# Fitting a minibinder to a bacterial IIB subunit

A methionine sits in a loop just beyond a short helical stretch of the lactose/cellobiose-specific IIB subunit of a bacterial phosphotransferase system. Its flexible, greasy side chain was part of the site where an 89-residue minibinder rested its second and third helices.

Target sequence: MKKILVATGTSVNKMKFAVETIKNYCANKNVECEVKGVNIYEMKLEEENPDVLVVIGPSDIKTDIPIIMGTAFITKMGMDKTCDEILSHL

Starting binder: SNLSKKEKEKIIKKVLKKLRKELKKALIESFSDDMSEEQKKRKIKLYGNLFLQAAANPTQYFFSGEIKTEEEFEDGAEVIKESLEDMMQ

Here is the predicted structure of the unmutated complex.
């Protein structure tokens, strides 16, 4: 099963918004995936081992895992485009 | 009436300059006594990059006309400010 990790520096409620938005987008596209939210400051990326990492926070992460900047979930502008980009890495 | 490209550029510059200043002040106020100068510089760099990434969306939509007024653009900037300040905690 494909795994999307959402790493945020935001409050729990804002993290849940981003996760649920991505989950709903996947469901509407009939894409089967796991979507998990984590605190960016406590993330253990090698243990999580996702297929794509969505970052909403300050970071300089170095990894071979595809990174998508999820700032659209802050602005609520262009979320569909960002979700399409996320799905393109699954 | 409709804003010209040049008027939009002037508004974007004004609003984002103000936002950048406010966020830099908040970021400096978030520093703790046990942070090294290197840690402070790194936090400034990371939040600077995050600010640029977040601001690109409302800027693009202001040029495309999805955001039509200066007030709408300022509202988007305020959302960015609140979210980034929350992350600094």
């Amino acid at each position: 099963m494909k795994k999307i990790l959402v790493a945020t520096g935001t409050s729990v409620n804002k993290m849940k918004f981003a996760v649920e938005t991505i989950k709903n987008y996947c469901a509407n596209k009939n894409v089967e995936c796991e979507v998990k939210g984590v605190n960016i400051y406590e993330m253990k990326l090698e243990e999580e081992n996702p297929d794509v990492l969505v970052v909403i926070g300050p970071s300089d992460i170095k990894t071979d895992i595809p990174i998508i900047m999820g700032t659209a979930f802050i602005t609520k502008m262009g979320m569909d485009k960002t979700c399409d980009e996320i799905l393109s890495h699954l | 009436s409709n804003l010209s490209k040049k008027e939009k550029e002037k508004i974007i510059k004004k609003v984002l300059k103000k936002l950048r200043k406010e966020l830099k002040k908040a970021l400096i106020e978030s520093f703790s006594d046990d942070m090294s100068e290197e840690q402070k510089k790194r936090k400034i760099k990371l939040y600077g990059n995050l600010f640029l990434q977040a601001a690109a969306n409302p800027t693009q939509y202001f040029f495309s006309g999805e955001i039509k007024t200066e007030e709408e653009f300022e509202d988007g900037a305020e959302v960015i400010k609140e979210s980034l300040e929350d992350m600094m905690q």

Every structure and every effect on binding below was predicted by computer, not measured. Each variant was built from and compared with the reference, the best design up to that point.

1. N57L/Y61W, both in helix 2, had a negative predicted effect. Binder N57 had hydrogen-bonded to target T75 and the M77 backbone, which a leucine side chain cannot do. Tryptophan still lay against target M77 and G78 but lost tyrosine's bond to the G78 backbone, and the binder shifted. The missing bonds probably mattered, and the starting design remained the reference.

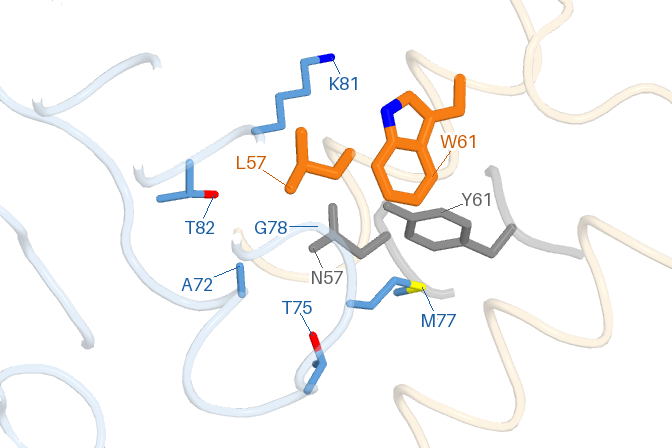
N57L/Y61W near target T75, M77 and G78, with old side chains in gray, new ones in orange and target residues in blue. Only one of the repeated predictions is pictured each time, with dashes for its possible hydrogen bonds; the description keeps to bonds found in a majority of the models.

2. For Y47H/T59I, also in helix 2, the predicted effect was positive. Binder Y47 had leaned on target P58, whereas histidine made no lasting contact, nor did either residue at position 59. Elsewhere, binder N49 and Q53 reached target P58, and binder N57 lost its bond to the target M77 backbone. These contacts offered no clear explanation. Both replacements were carried forward.

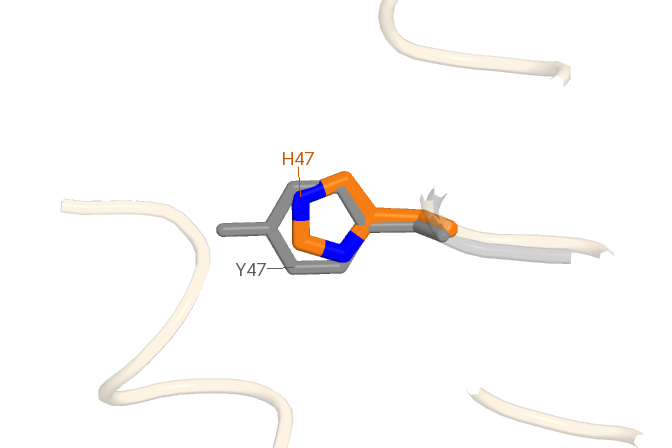
Y47H, with the old binder laid onto the new pose and no target residue near enough to draw.

3. N57H alone gave a positive predicted effect and joined the reference. Histidine kept asparagine's hydrogen bond to target T75, restored the one to the M77 backbone, and extended the packing to T71 and A72. Its ring combines polar nitrogens with a broad face, which plausibly suited this junction of helix and loop.

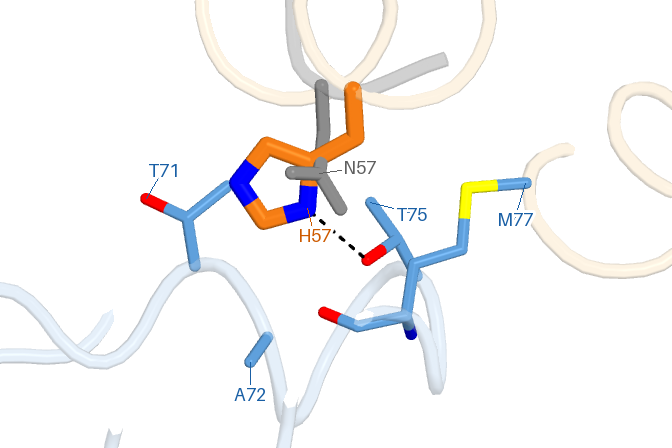
N57H among target T71, A72, T75 and M77.

4. The prediction for N49E/P58L, in helix 2, was positive. Binder N49 had rested on target P58, which glutamate only brushed. At binder position 58, leucine kept proline's contact with target M77, while binder L46 and L50 left target P58 for G9 and I56, respectively. Leucine generally fits within a helix better than proline, but neither replacement was tested alone. Both entered the reference.

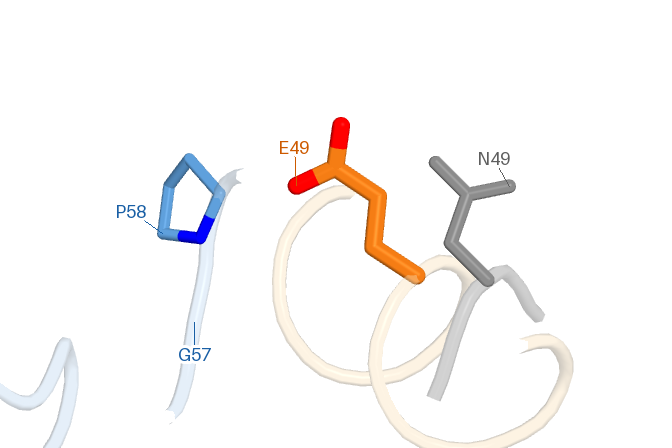
N49E beside target G57 and P58.

5. H57N, a return to the starting residue, had a strongly negative predicted effect. Asparagine retained the hydrogen bond to target T75 but no longer covered A72 or M77, and binder Y61 lost its bond to target G78. The T75 bond alone was apparently no substitute for the ring, so histidine stayed.

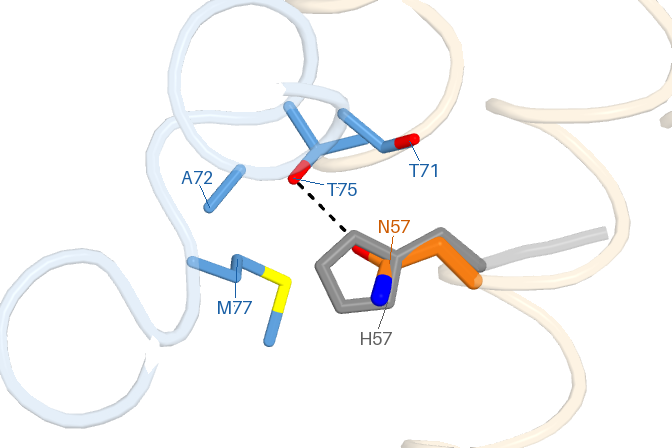
H57N with target T71, A72, T75 and M77.

6. With H47S/A54I in helix 2, the predicted effect was strongly negative. Serine gave up histidine's faint contact with target T10. Binder A54 had just grazed target T71, I74 and T75; isoleucine pressed against I74, and the binder moved. A branched side chain may have been too bulky here, although serine could have contributed.

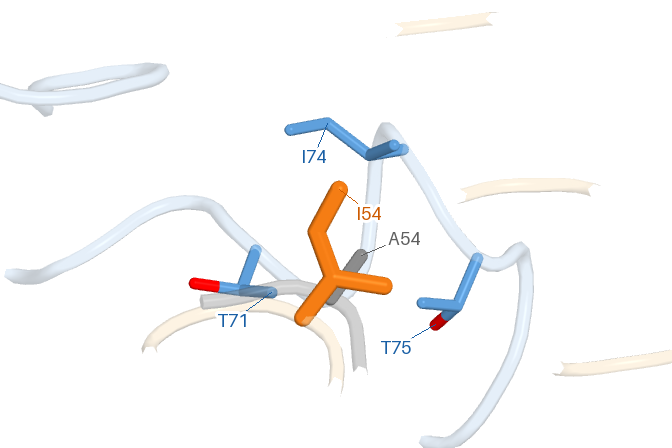
A54I facing target T71, I74 and T75.

7. L46K/H57E came out strongly negative in the prediction. In the reference, binder L46 lay against target G9 and G57, and binder H57 covered the patch around target T75. The variant could not be placed reliably, so its contacts were unknown. Burying charges on these uncharged surfaces may have been costly.

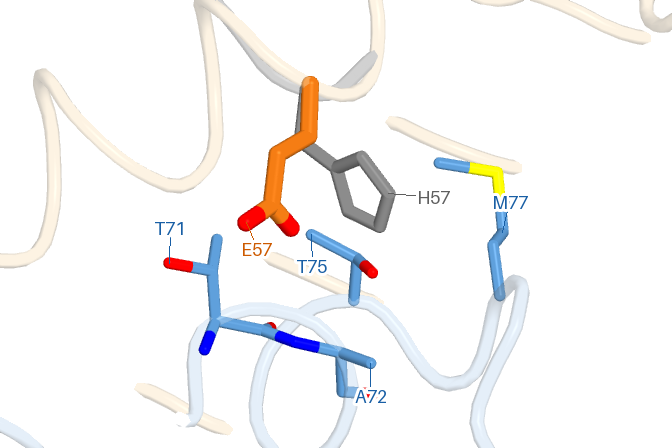
H57E near target T71, A72, T75 and M77, with the variant laid onto the reference pose.

8. The single replacement Y61L had a negative predicted effect. Leucine preserved the contact with target M77 but, having no hydroxyl, lost the hydrogen bond to the G78 backbone. Hydrophobic contact alone seemed to fall short, consistent with the earlier tryptophan variant.

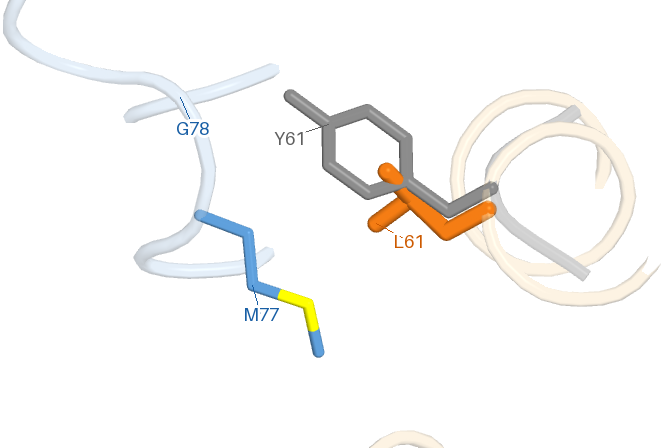
Y61L next to target M77 and G78.

9. In helix 3, V79S/S83F produced a strongly negative predicted effect. Serine at 79 kept valine's contact with target K76 and added T75. Binder S83 had hydrogen-bonded to the target I74 backbone; phenylalanine lost that bond while spreading over target T10, K14, I56, F73 and I74. Binder L50 also came away from target I56, suggesting that the ring gained contact at the expense of the existing fit.

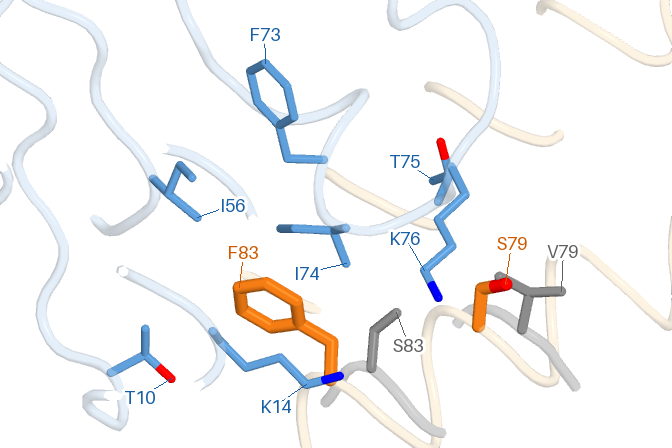
V79S/S83F with target T10, K14, I56 and F73 through K76.

10. The predicted effect of Q39E/L50S, in helix 2, was negative. Neither residue at position 39 engaged the target consistently. Binder L50 had nestled against target I56 and I74, whereas serine only skimmed G57, P58 and I74 on the target. Removing a hydrophobic partner for those isoleucines was the likelier cause.

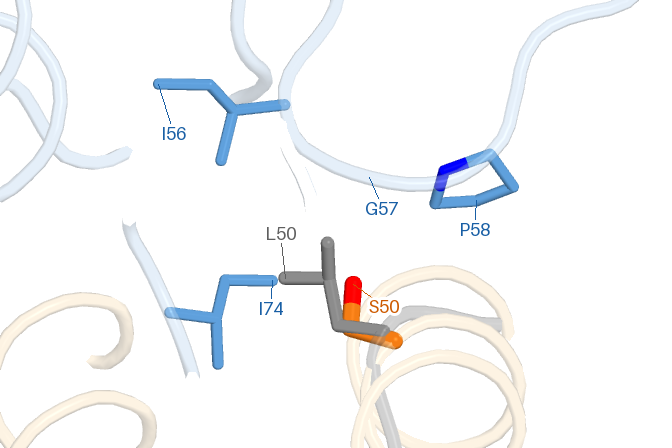
L50S near target I56, G57, P58 and I74.

11. D86L, in helix 3, was neutral in its predicted effect, and the reference was retained. Aspartate's salt bridge with target K14 gave way to a glancing contact, while binder M87 reached target M15. Either the bridge contributed little or the new packing offset its loss.

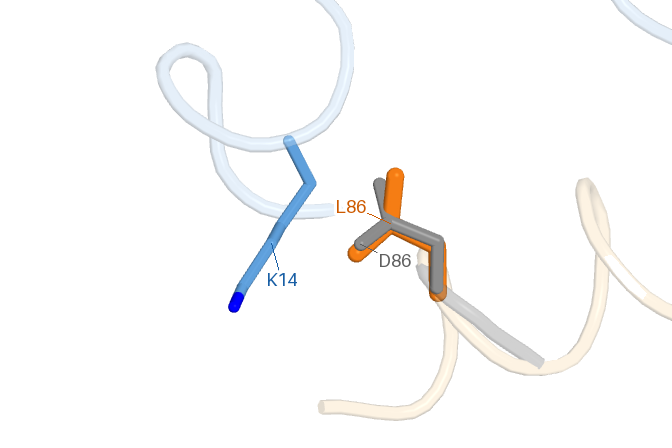
D86L beside target K14.

12. Q53F/H57Y drew a negative prediction. In helix 2, phenylalanine traded glutamine's hydrogen bond to the target G57 backbone for packing against target G57, P58 and M69. Tyrosine covered the same residues as histidine but bonded to the target M77 backbone instead of T75. Either lost bond, or the added bulk, could have been responsible.

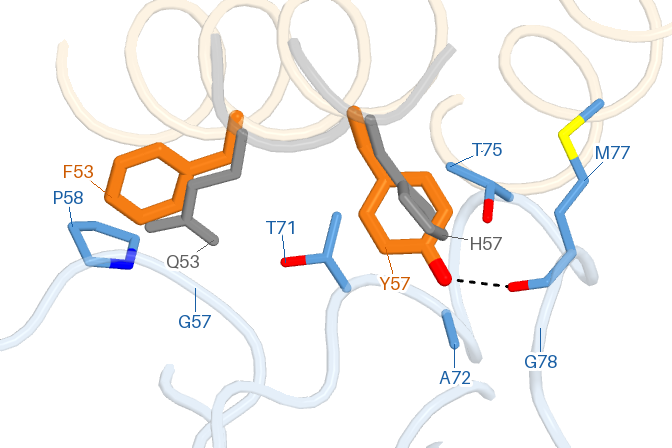
Q53F/H57Y with target G57, P58, T71, T75 and M77.

13. For A54L/H57L, the predicted effect was strongly negative. Leucine at 54 made fuller contact with target T71 and I74 than alanine had, but leucine at 57 lost the bond to target T75 and scarcely reached T71. The binder shifted, perhaps through both crowding and the loss of histidine's hold.

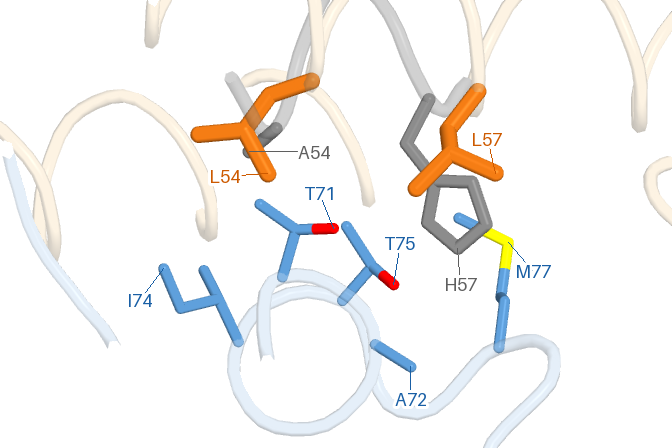
A54L/H57L facing target T71, A72, I74, T75 and M77.

14. Q53S/S83F had a large negative predicted effect. Serine at 53 hydrogen-bonded to target T71 in place of the G57 backbone. Phenylalanine again exchanged the bond to the target I74 backbone for broad packing, and the pose changed. Both variants containing S83F fared poorly, which cast suspicion on the ring without isolating it.

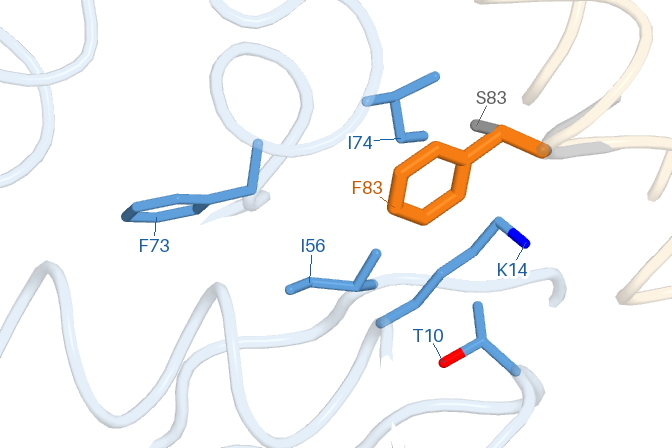
S83F among target T10, K14, I56, F73 and I74, with the old binder laid onto the new pose.

15. Pairing the replacements Q53S/L84R gave a strongly negative prediction. Serine lost the bond to target G57 and only brushed T71. In helix 3, binder L84 had rested on target I74, while arginine found no stable partner. A charged side chain probably suited that hydrophobic spot poorly, though the two effects could not be separated.

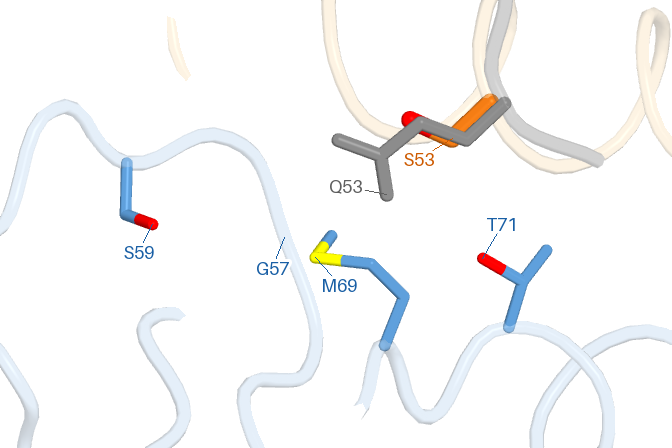
Q53S near target G57, S59, M69 and T71.

16. On its own, A54Y was strongly negative in the prediction. Tyrosine pressed on target T71 and I74, which alanine had only grazed, while binder R42, L46 and L50 lost their respective contacts with target Y41, G9 and I56. Together with the isoleucine and leucine variants, this suggested that helix 2 needed a small residue here to sit closely.

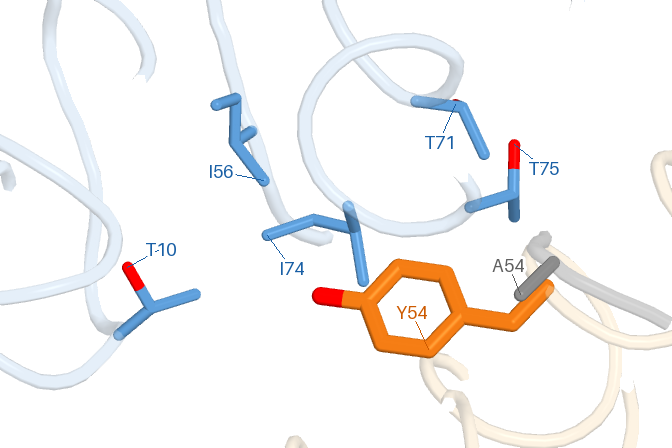
A54Y with target T10, I56, T71, I74 and T75.

17. Q53S/L58H yielded a negative predicted effect. Serine again lacked glutamine's bond to the target G57 backbone, probably because it was too short. Histidine made only slight contact with target M77, where leucine had packed, and binder Y61 lost its bond to target G78. Either replacement may have loosened the fit, and neither was kept.

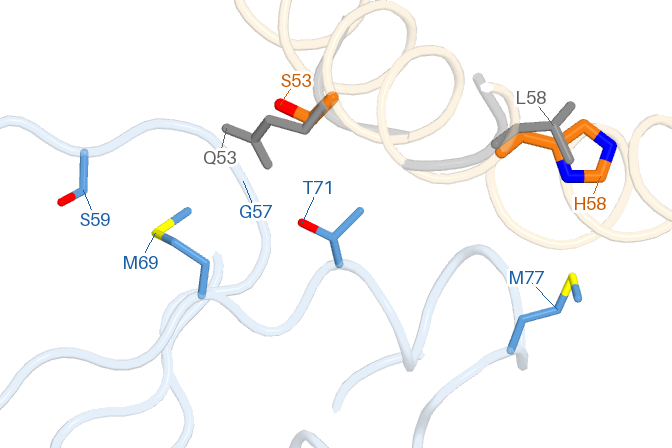
Q53S/L58H near target G57, M69, T71 and M77.

The best design was variant 4, carrying Y47H/N49E/N57H/P58L/T59I. Their combined predicted effect relative to the start was strongly positive, and the interface was modelled with confidence.

Final binder: SNLSKKEKEKIIKKVLKKLRKELKKALIESFSDDMSEEQKKRKIKLHGELFLQAAAHLIQYFFSGEIKTEEEFEDGAEVIKESLEDMMQ

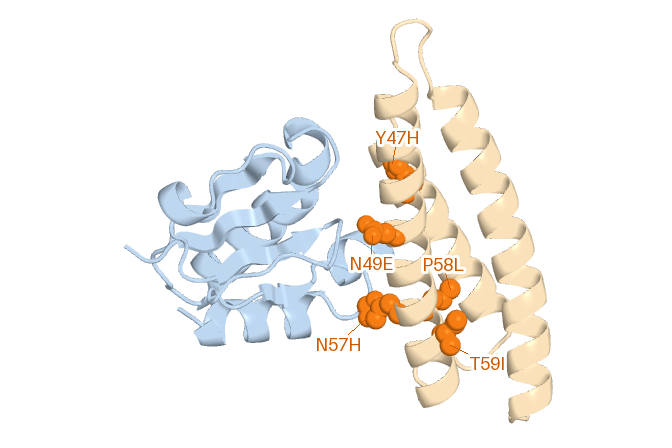
The final complex, with the target in pale blue, the binder in pale orange and side chains that differ from the start as orange spheres.

The predictions favored a binder that covered the target from T71 to G78 with close packing and well-placed hydrogen bonds. The clearest preferences were histidine at 57, bonding to target T75 while lying against T71, A72 and M77; tyrosine at 61, reaching the target G78 backbone; and a small alanine at 54.

Evidence from paired replacements was less direct. It favored leucines at 50, 58 and 84 against target I56, M77 and I74, respectively, with glutamine at 53 and serine at 83 bonding to the target backbone at G57 and I74. The salt bridge from binder D86 appeared dispensable. The changes to avoid, as modelled, were bulk at 54 or 83, charges at 46, 57 or 84, and trading the hydrogen bonds at 53, 57, 61 or 83 for hydrophobic contact alone.